Engineer: What surface does this nanobody cover on its target, a DUF3846 domain-containing protein? Here are the sequences, numbered sequentially along each chain rather than by an antibody scheme.

Target: MAEIIKTDGTRQPVQPANGTDFKLEEMQAIVGGDIELVFLNDTEIMVVNEEGKVHGLKHNPTATRIFKENHPSLSDYIVGDVLVCKEEQIK

Starting binder: DVQLQASGGGSVQAGGSLRLSCVASQNIDEFDKLGWYRQVPGSQRERVALIFEDITSYAGSVEGRFTISRDNAKNSIYLQMNNLKPEDSAVYYCRADGDEDYWGQGTQVTVSS

Structure prediction before any mutation:
């Protein structure tokens, strides 16, 4: 199930507008700018704002925890609202 | 029907570099997603690198070491692999995914310590 993870910790279930896949513009609207894709596991990705830190977006503790669970050797962190979905849901 | 021909694999010592190539029989501009995947026998195929709408993404285990790119004029997708580790040994497959999903035949990469 796809969901938006907000900086305040809420997780909002979301469906692609066309019912099958998220389009680039739809993902950009969710994160508030240009996107970057972060692989979480074999099937899931996290869509994040590519320039979120440059634009001063708020730290996202929930998204950071999910990121670190899947990339334990990295010391990076996640900012802004993000989308978590399956890779096959982006086309 | 699109054919993808992968090449550039081989044997290299740890710390070395390889560049994989994947040549498509038709224009790769038509595909929304281009990528490289790898598989060790007995394991599930792993996503290594992806181009989606010119946005590049990498598995955490290869980030900073591998670079995916494309050359539309040559109908080619590349994977530059630097600072190779024994854990990178696998068969590498290229993929072009659009209206239909196409896979290359694979090219073996073997990294010895």
């Amino acid at each position: 199930m796809a969901e938006i993870i907000k900086t305040d910790g809420t997780r909002q279930p979301v469906q692609p507008a066309n019912g099958t896949d998220f389009k680039l513009e739809e993902m950009q609207a969710i994160v508030g700018g240009d996107i970057e894709l972060v692989f979480l596991n074999d099937t899931e990705i996290m869509v994040v704002n590519e320039e979120g830190k440059v634009h001063g977006l708020k730290h996202n503790p929930t998204a950071t925890r999910i990121f670190k669970e899947n990339h334990p050797s990295l010391s990076d962190y996640i900012v802004g609202d993000v989308l978590v979905c399956k890779e096959e849901q982006i086309k | 029907d699109v054919q993808l021909q992968a090449s550039g694999g081989g044997s290299v010592q740890a710390g070395g570099s390889l560049r994989l190539s994947c040549v498509a029989s038709q224009n790769i501009d038509e595909f929304d997603k281009l990528g490289w995947y790898r598989q060790v026998p007995g394991s599930q195929r792993e996503r290594v690198a992806l181009i989606f709408e010119d946005i590049t993404s990498y598995a955490g285990s290869v980030e900073g070491r591998f670079t995916i790119s494309r050359d539309n004029a040559k109908n080619s997708i590349y994977l530059q692999m630097n600072n190779l580790k024994p854990e990178d040994s696998a068969v590498y497959y290229c993929r072009a995914d659009g209206d239909e999903d196409y896979w290359g035949q694979g090219t073996q990469v073997t990294v010895s310590s």

Analyst: It covers a hydrophobic patch formed by the target's helical M27 and strand residues I35, L37 and F39. Beside this lies the target's C-terminal stretch, with acidic E87, nonpolar I90 and basic K91. Every structure and outcome here is computed, not measured.

Engineer: What does D32->W do in the binder's CDR1?

Analyst: It comes out far behind the starting design in the prediction. D32 rests against target K91, where a small acid suits the positive charge. With tryptophan the model finds no reliable placement for the binder, perhaps because the ring is too bulky there.

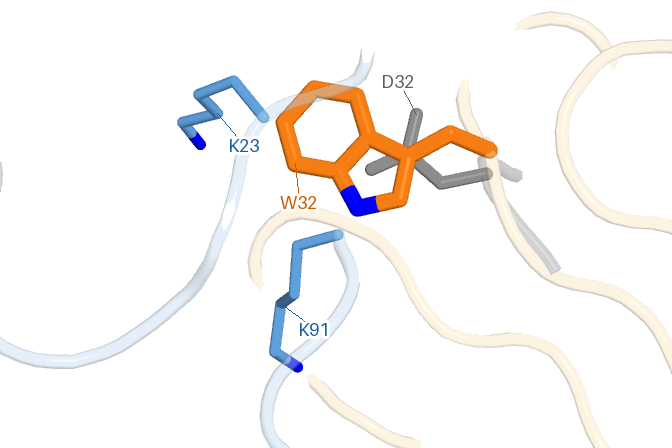
D32->W near target K23 and K91, with the old side chain gray, the new one orange and target residues blue. Here and below, any dashes link polar atoms that lie close in one sampled model; some don't hold up in repeat predictions, and the text doesn't count them.

Engineer: And F52->Y with S57->R, both in CDR2?

Analyst: That mutant is less likely to bind, by the model. In the starting design, F52 lies against target M27, L37, I90 and K91, while S57 touches L37 and F39 and hydrogen-bonds to the L37 backbone. The mutant's position is uncertain. A long, charged arginine may fit that hydrophobic strand poorly, but neither mutation is isolated.

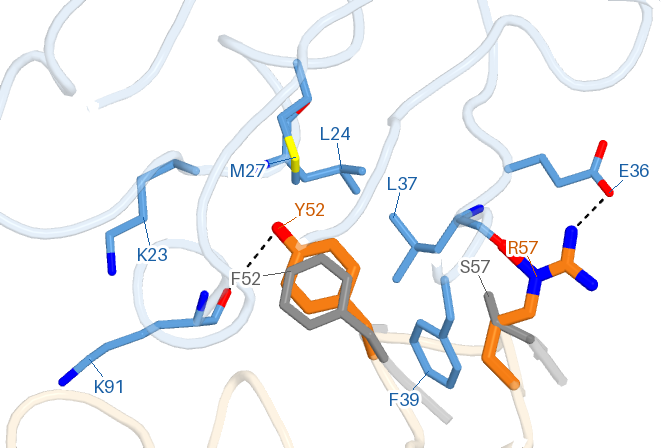
F52->Y and S57->R with target K23, L24, M27, E36, L37, F39 and K91.

Engineer: What about A59->L, further along CDR2?

Analyst: It is predicted to be beneficial and becomes the current lead. Both side chains only graze target F39, so direct contact does not explain the gain. Elsewhere, binder E63 loses an unfavorable approach to target E36, but binder D97 nears the like-charged E87, and binder R47 loses its hydrogen bond to the target's E44 backbone.

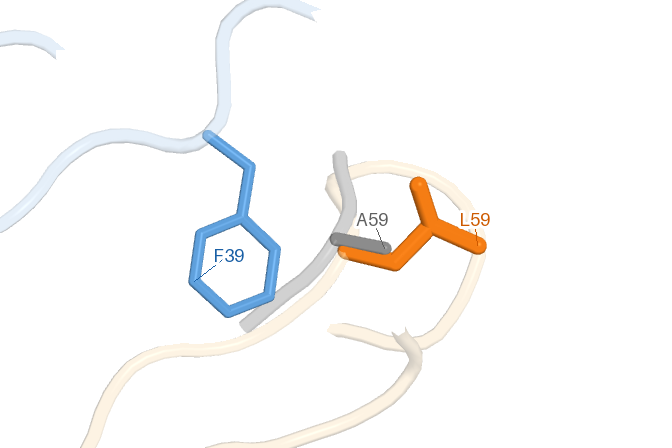
A59->L beside target F39.

Engineer: Suppose F52->L comes with D97->E and G98->D in CDR3?

Analyst: The mutant falls far behind the current lead in the prediction. The lead has its aromatic ring in the hydrophobic patch, while D97 forms a salt bridge and G98 a backbone hydrogen bond with target K91. The mutant has no dependable docking position. Shrinking the ring or crowding K91 could each be responsible.

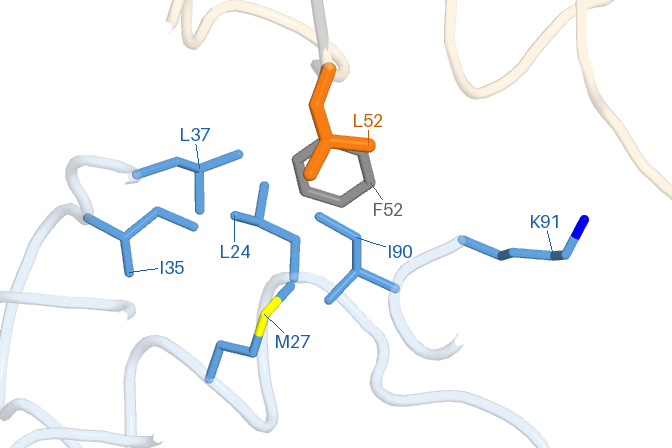
F52->L, laid onto the earlier design's pose, with target L24, M27, I35, L37, I90 and K91.

Engineer: How do E30->D in CDR1 and S57->A fare?

Analyst: They come out ahead in the prediction, and both are carried forward. Position 30 has no lasting target contact either way. Alanine gives up serine's hydrogen bond but still touches target L37 and F39, plausibly a good match for a methyl group. Binder F52 now also reaches target L24, and I55 reaches L37. The credit cannot be divided between the mutations.

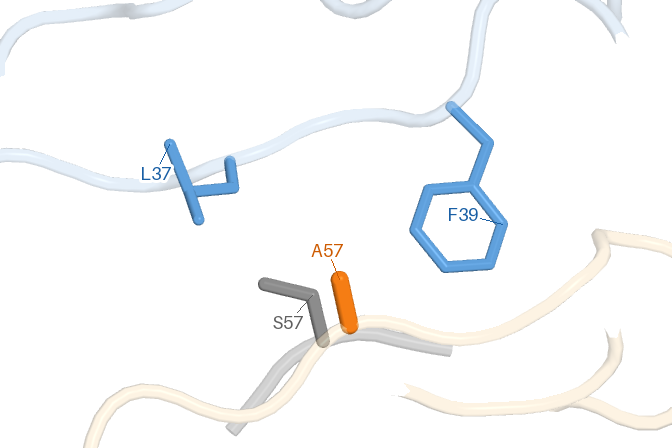
S57->A against target L37 and F39.

Engineer: What happens with I28->V in CDR1, plus F52->Y and T56->K?

Analyst: By the model this mutant is more likely to bind, so it becomes the current lead. Positions 28 and 56 make no sustained target contact before or after. Tyrosine keeps phenylalanine's packing and adds hydrogen bonds to the backbone of target L24 and K91, while binder R47 gains contact with target I45. The hydroxyl is a plausible cause, though not isolated. This also points to arginine as the problem in the earlier Y52 mutant.

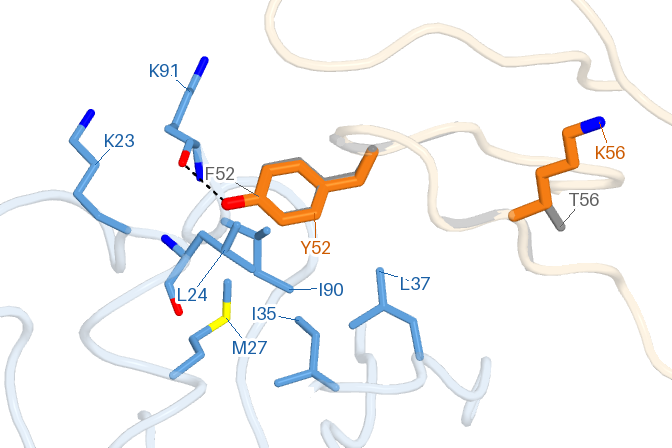
F52->Y and T56->K with target K23, L24, M27, I35, L37, I90 and K91.

Engineer: What about A57->S, with E100->D and D101->T in CDR3?

Analyst: The combination is predicted to be deleterious. Serine touches target L37 and F39 as alanine does, without regaining its hydrogen bond, and binder I55 loses L37. Positions 100 and 101 remain without stable target contacts. This fits a preference for alanine at 57, although the CDR3 mutations may contribute.

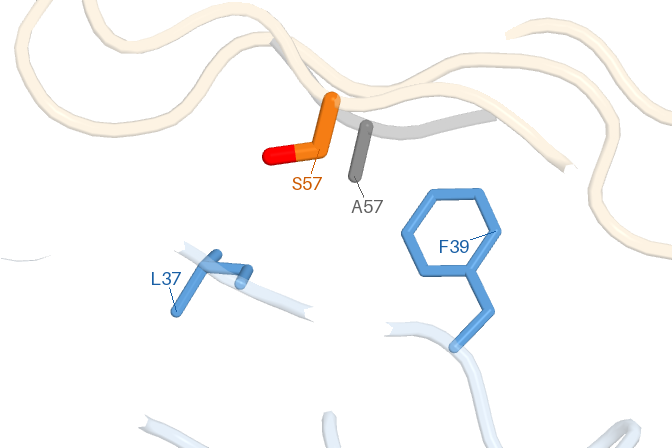
A57->S against target L37 and F39.

Engineer: And Y52->W with D97->V?

Analyst: That pair is much less likely to bind, by the model. Tryptophan keeps most of tyrosine's neighbors but loses target L37 and the hydrogen bond to L24. Valine cannot form the salt bridge to target K91, and binder Y37 loses its hydrogen bond to target E87. Either mutation could be costly.

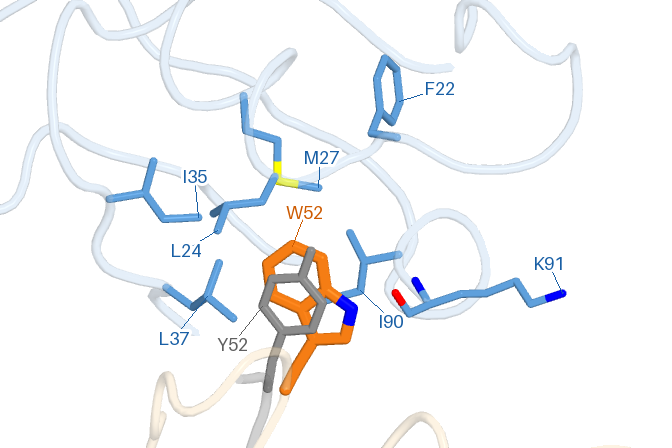
Y52->W among target F22, L24, M27, I35, L37, I90 and K91.

Engineer: Where do D32->E, I55->V and D97->L leave the design?

Analyst: Behind the current lead in the prediction. E32 still rests on target K91, and the shorter V55 in CDR2 trades target I35 for E36 while keeping L37. Leucine at 97 drops the K91 salt bridge, and binder Y37 again loses its bond to target E87. A hydrophobic residue may be ill suited to this charged corner, but the mutations are confounded.

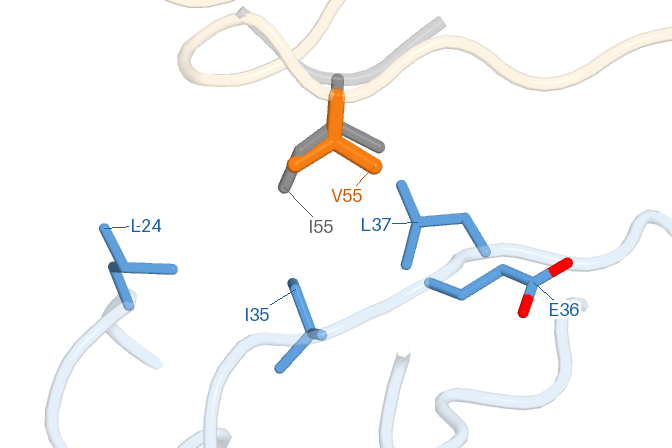
I55->V with target L24, I35, E36 and L37.

Engineer: What does L50->Q do in CDR2?

Analyst: It is predicted to be strongly deleterious. Leucine sits against target F39 and E87. Glutamine keeps F39 and hydrogen-bonds to E87, but the binder shifts, and its K33 loses hydrogen bonds to the backbone of target E87 and I90. A nonpolar side chain here seems to seat the binder in a way that new polar bonds cannot replace.

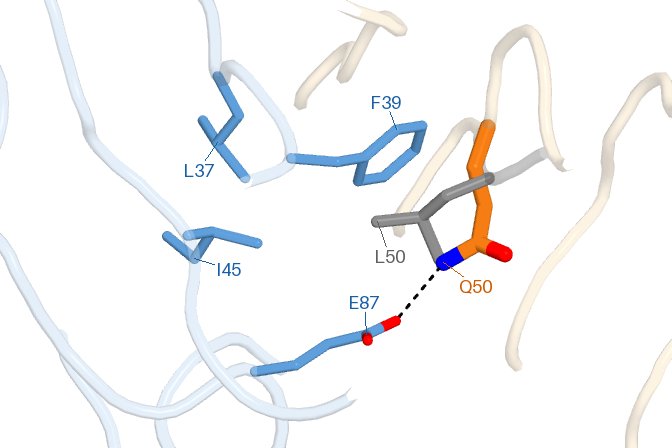
L50->Q with target L37, F39, I45 and E87.

Engineer: How about Y58->V in CDR2, with R95->Q and D97->F in CDR3?

Analyst: The prediction puts it far behind. Position 58 only brushes target F39 in either form. Q95 and F97 give up the salt bridges to target E87 and K91, and binder Y52 loses hold of target L24. Lost charge pairing is a likely cause, without singling out either bridge.

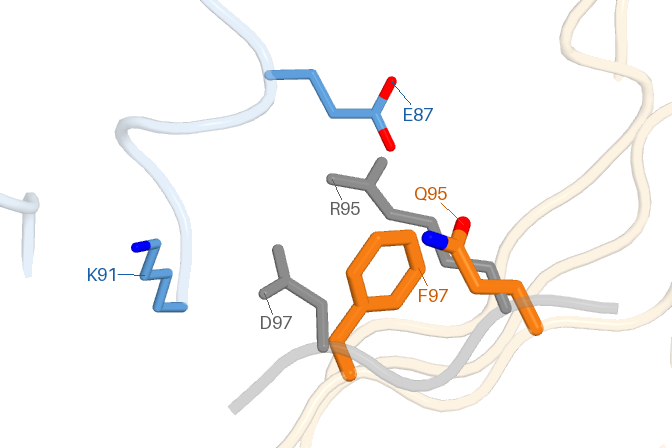
R95->Q and D97->F with target E87 and K91.

Engineer: And Y52->R by itself?

Analyst: Binding becomes far less likely, by the model. Arginine retains a hydrogen bond to the backbone of target K91 but none of tyrosine's packing on L24, M27, L37, I90 and K91. The binder shifts, and its K33 loses backbone bonds to target E87 and I90. A flexible, charged chain apparently cannot stand in for the ring.

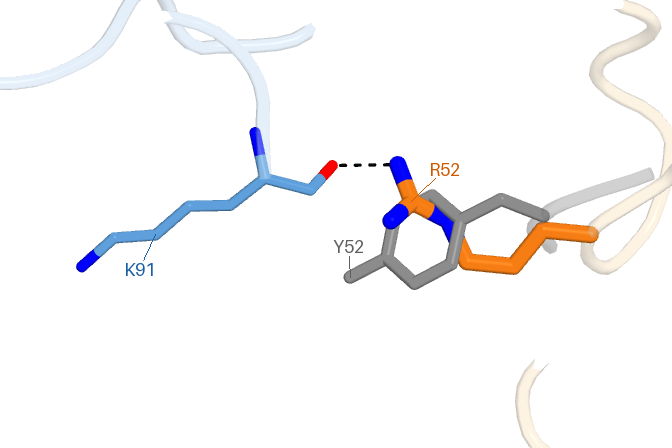
Y52->R near target K91, with the old binder laid onto the new pose.

Engineer: What comes of I55->L, A57->P and Y58->L?

Analyst: Together they come out far behind in the prediction. L55 keeps target I35 but loses L37, proline scarcely reaches L37 and leaves F39, and L58 only skims both. Binder E46 also nears the like-charged target D42. Proline may distort the binder's backbone along this strand, though it is not tested alone.

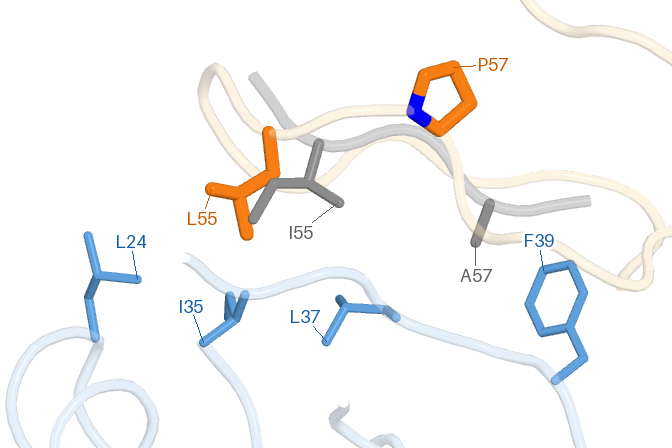
I55->L and A57->P with target L24, I35, L37 and F39.

Engineer: What about Y52->W with L59->A?

Analyst: A large deleterious effect is predicted. Tryptophan again loses target L37 and the hydrogen bond to L24, and binder Y37 loses its bond to target E87, even with D97 intact. A59 lightly touches target F39 and H71. The repeated pattern suggests tryptophan fits poorly, but this mutant also undoes the earlier gain at 59.

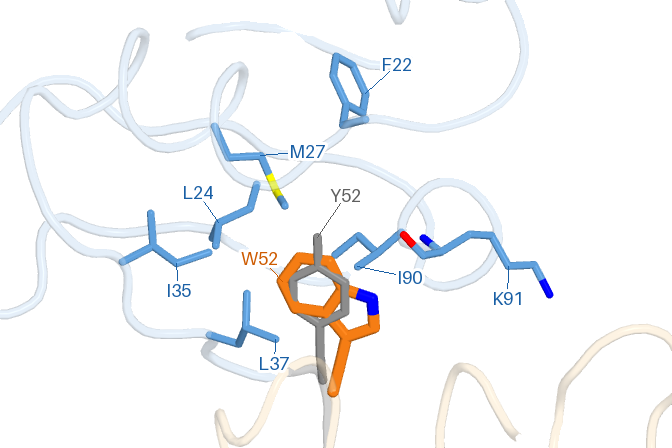
Y52->W with target F22, L24, M27, I35, L37, I90 and K91.

Engineer: And I55->V with D97->N?

Analyst: That is predicted to be about neutral, and the current lead stays. Valine again swaps target I35 for E36, while binder Y52 picks up I35. Asparagine barely reaches target K91, losing the salt bridge but also the repulsion from E87, and those effects may cancel. So that bridge looks dispensable here, and V55 is unlikely to explain the earlier setback by itself.

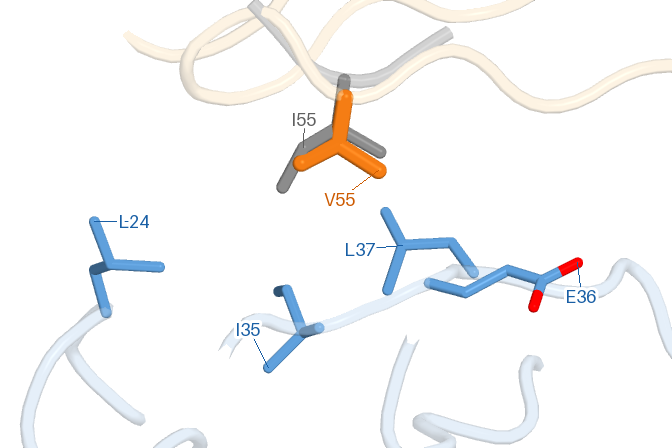
I55->V beside target L24, I35, E36 and L37.

Engineer: What do I55->Y and R95->N do?

Analyst: They leave the mutant much less likely to bind, by the model. Y55 contacts target L24 and I35 instead of I35 and L37, while binder Y52 and E53 lose their packing on L24, perhaps crowded out. N95 loses the salt bridge to target E87. Both mutants lacking R95 fare badly, though neither isolates it.

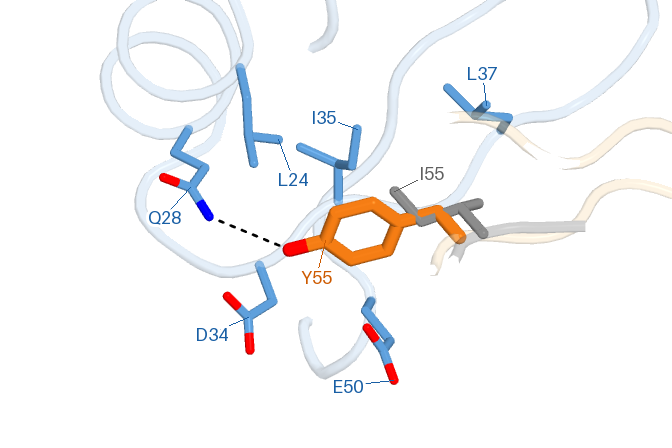
I55->Y with target L24, Q28, D34, I35, L37 and E50.

Engineer: Which design is best overall?

Analyst: The one carrying I28->V, E30->D, F52->Y, T56->K, S57->A and A59->L. It comes out far ahead of the start in the prediction, with a confidently modelled interface.

Final binder: DVQLQASGGGSVQAGGSLRLSCVASQNVDDFDKLGWYRQVPGSQRERVALIYEDIKAYLGSVEGRFTISRDNAKNSIYLQMNNLKPEDSAVYYCRADGDEDYWGQGTQVTVSS

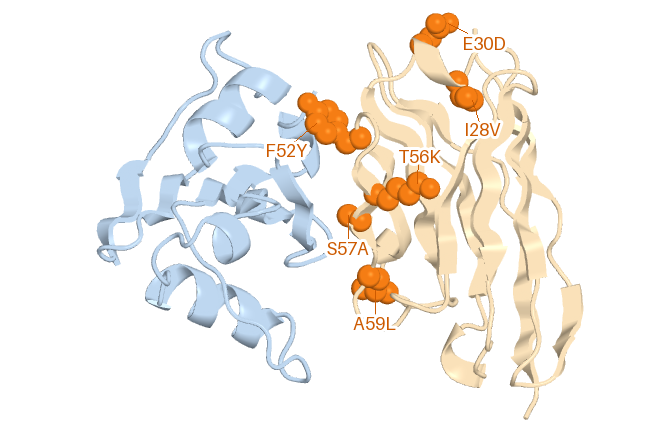
The final complex, with the target pale blue, the binder pale orange and side chains that differ from the start as orange spheres.

Engineer: So what does this target want from a binder?

Analyst: The predictions favor tyrosine at binder position 52, packing among target L24, M27, L37, I90 and K91 while hydrogen-bonding to the backbone. Along the target's I35, L37 and F39, they favor compact nonpolar side chains: leucine at 50, isoleucine or valine at 55, and alanine at 57. Leucine at 59 helps for unclear reasons.

Target E87 is met by salt bridges from binder K33, R95 and framework R47, and a hydrogen bond from framework Y37. Beside target K91, the favored designs keep aspartate at 32 and a small polar residue, aspartate or asparagine, at 97.

The clearest things to avoid are tryptophan at 32, glutamine at 50 and arginine at 52. On evidence from combined mutations only, the predictions also disfavor tryptophan or leucine at 52, arginine or proline at 57, hydrophobic residues at 97, and giving up R95.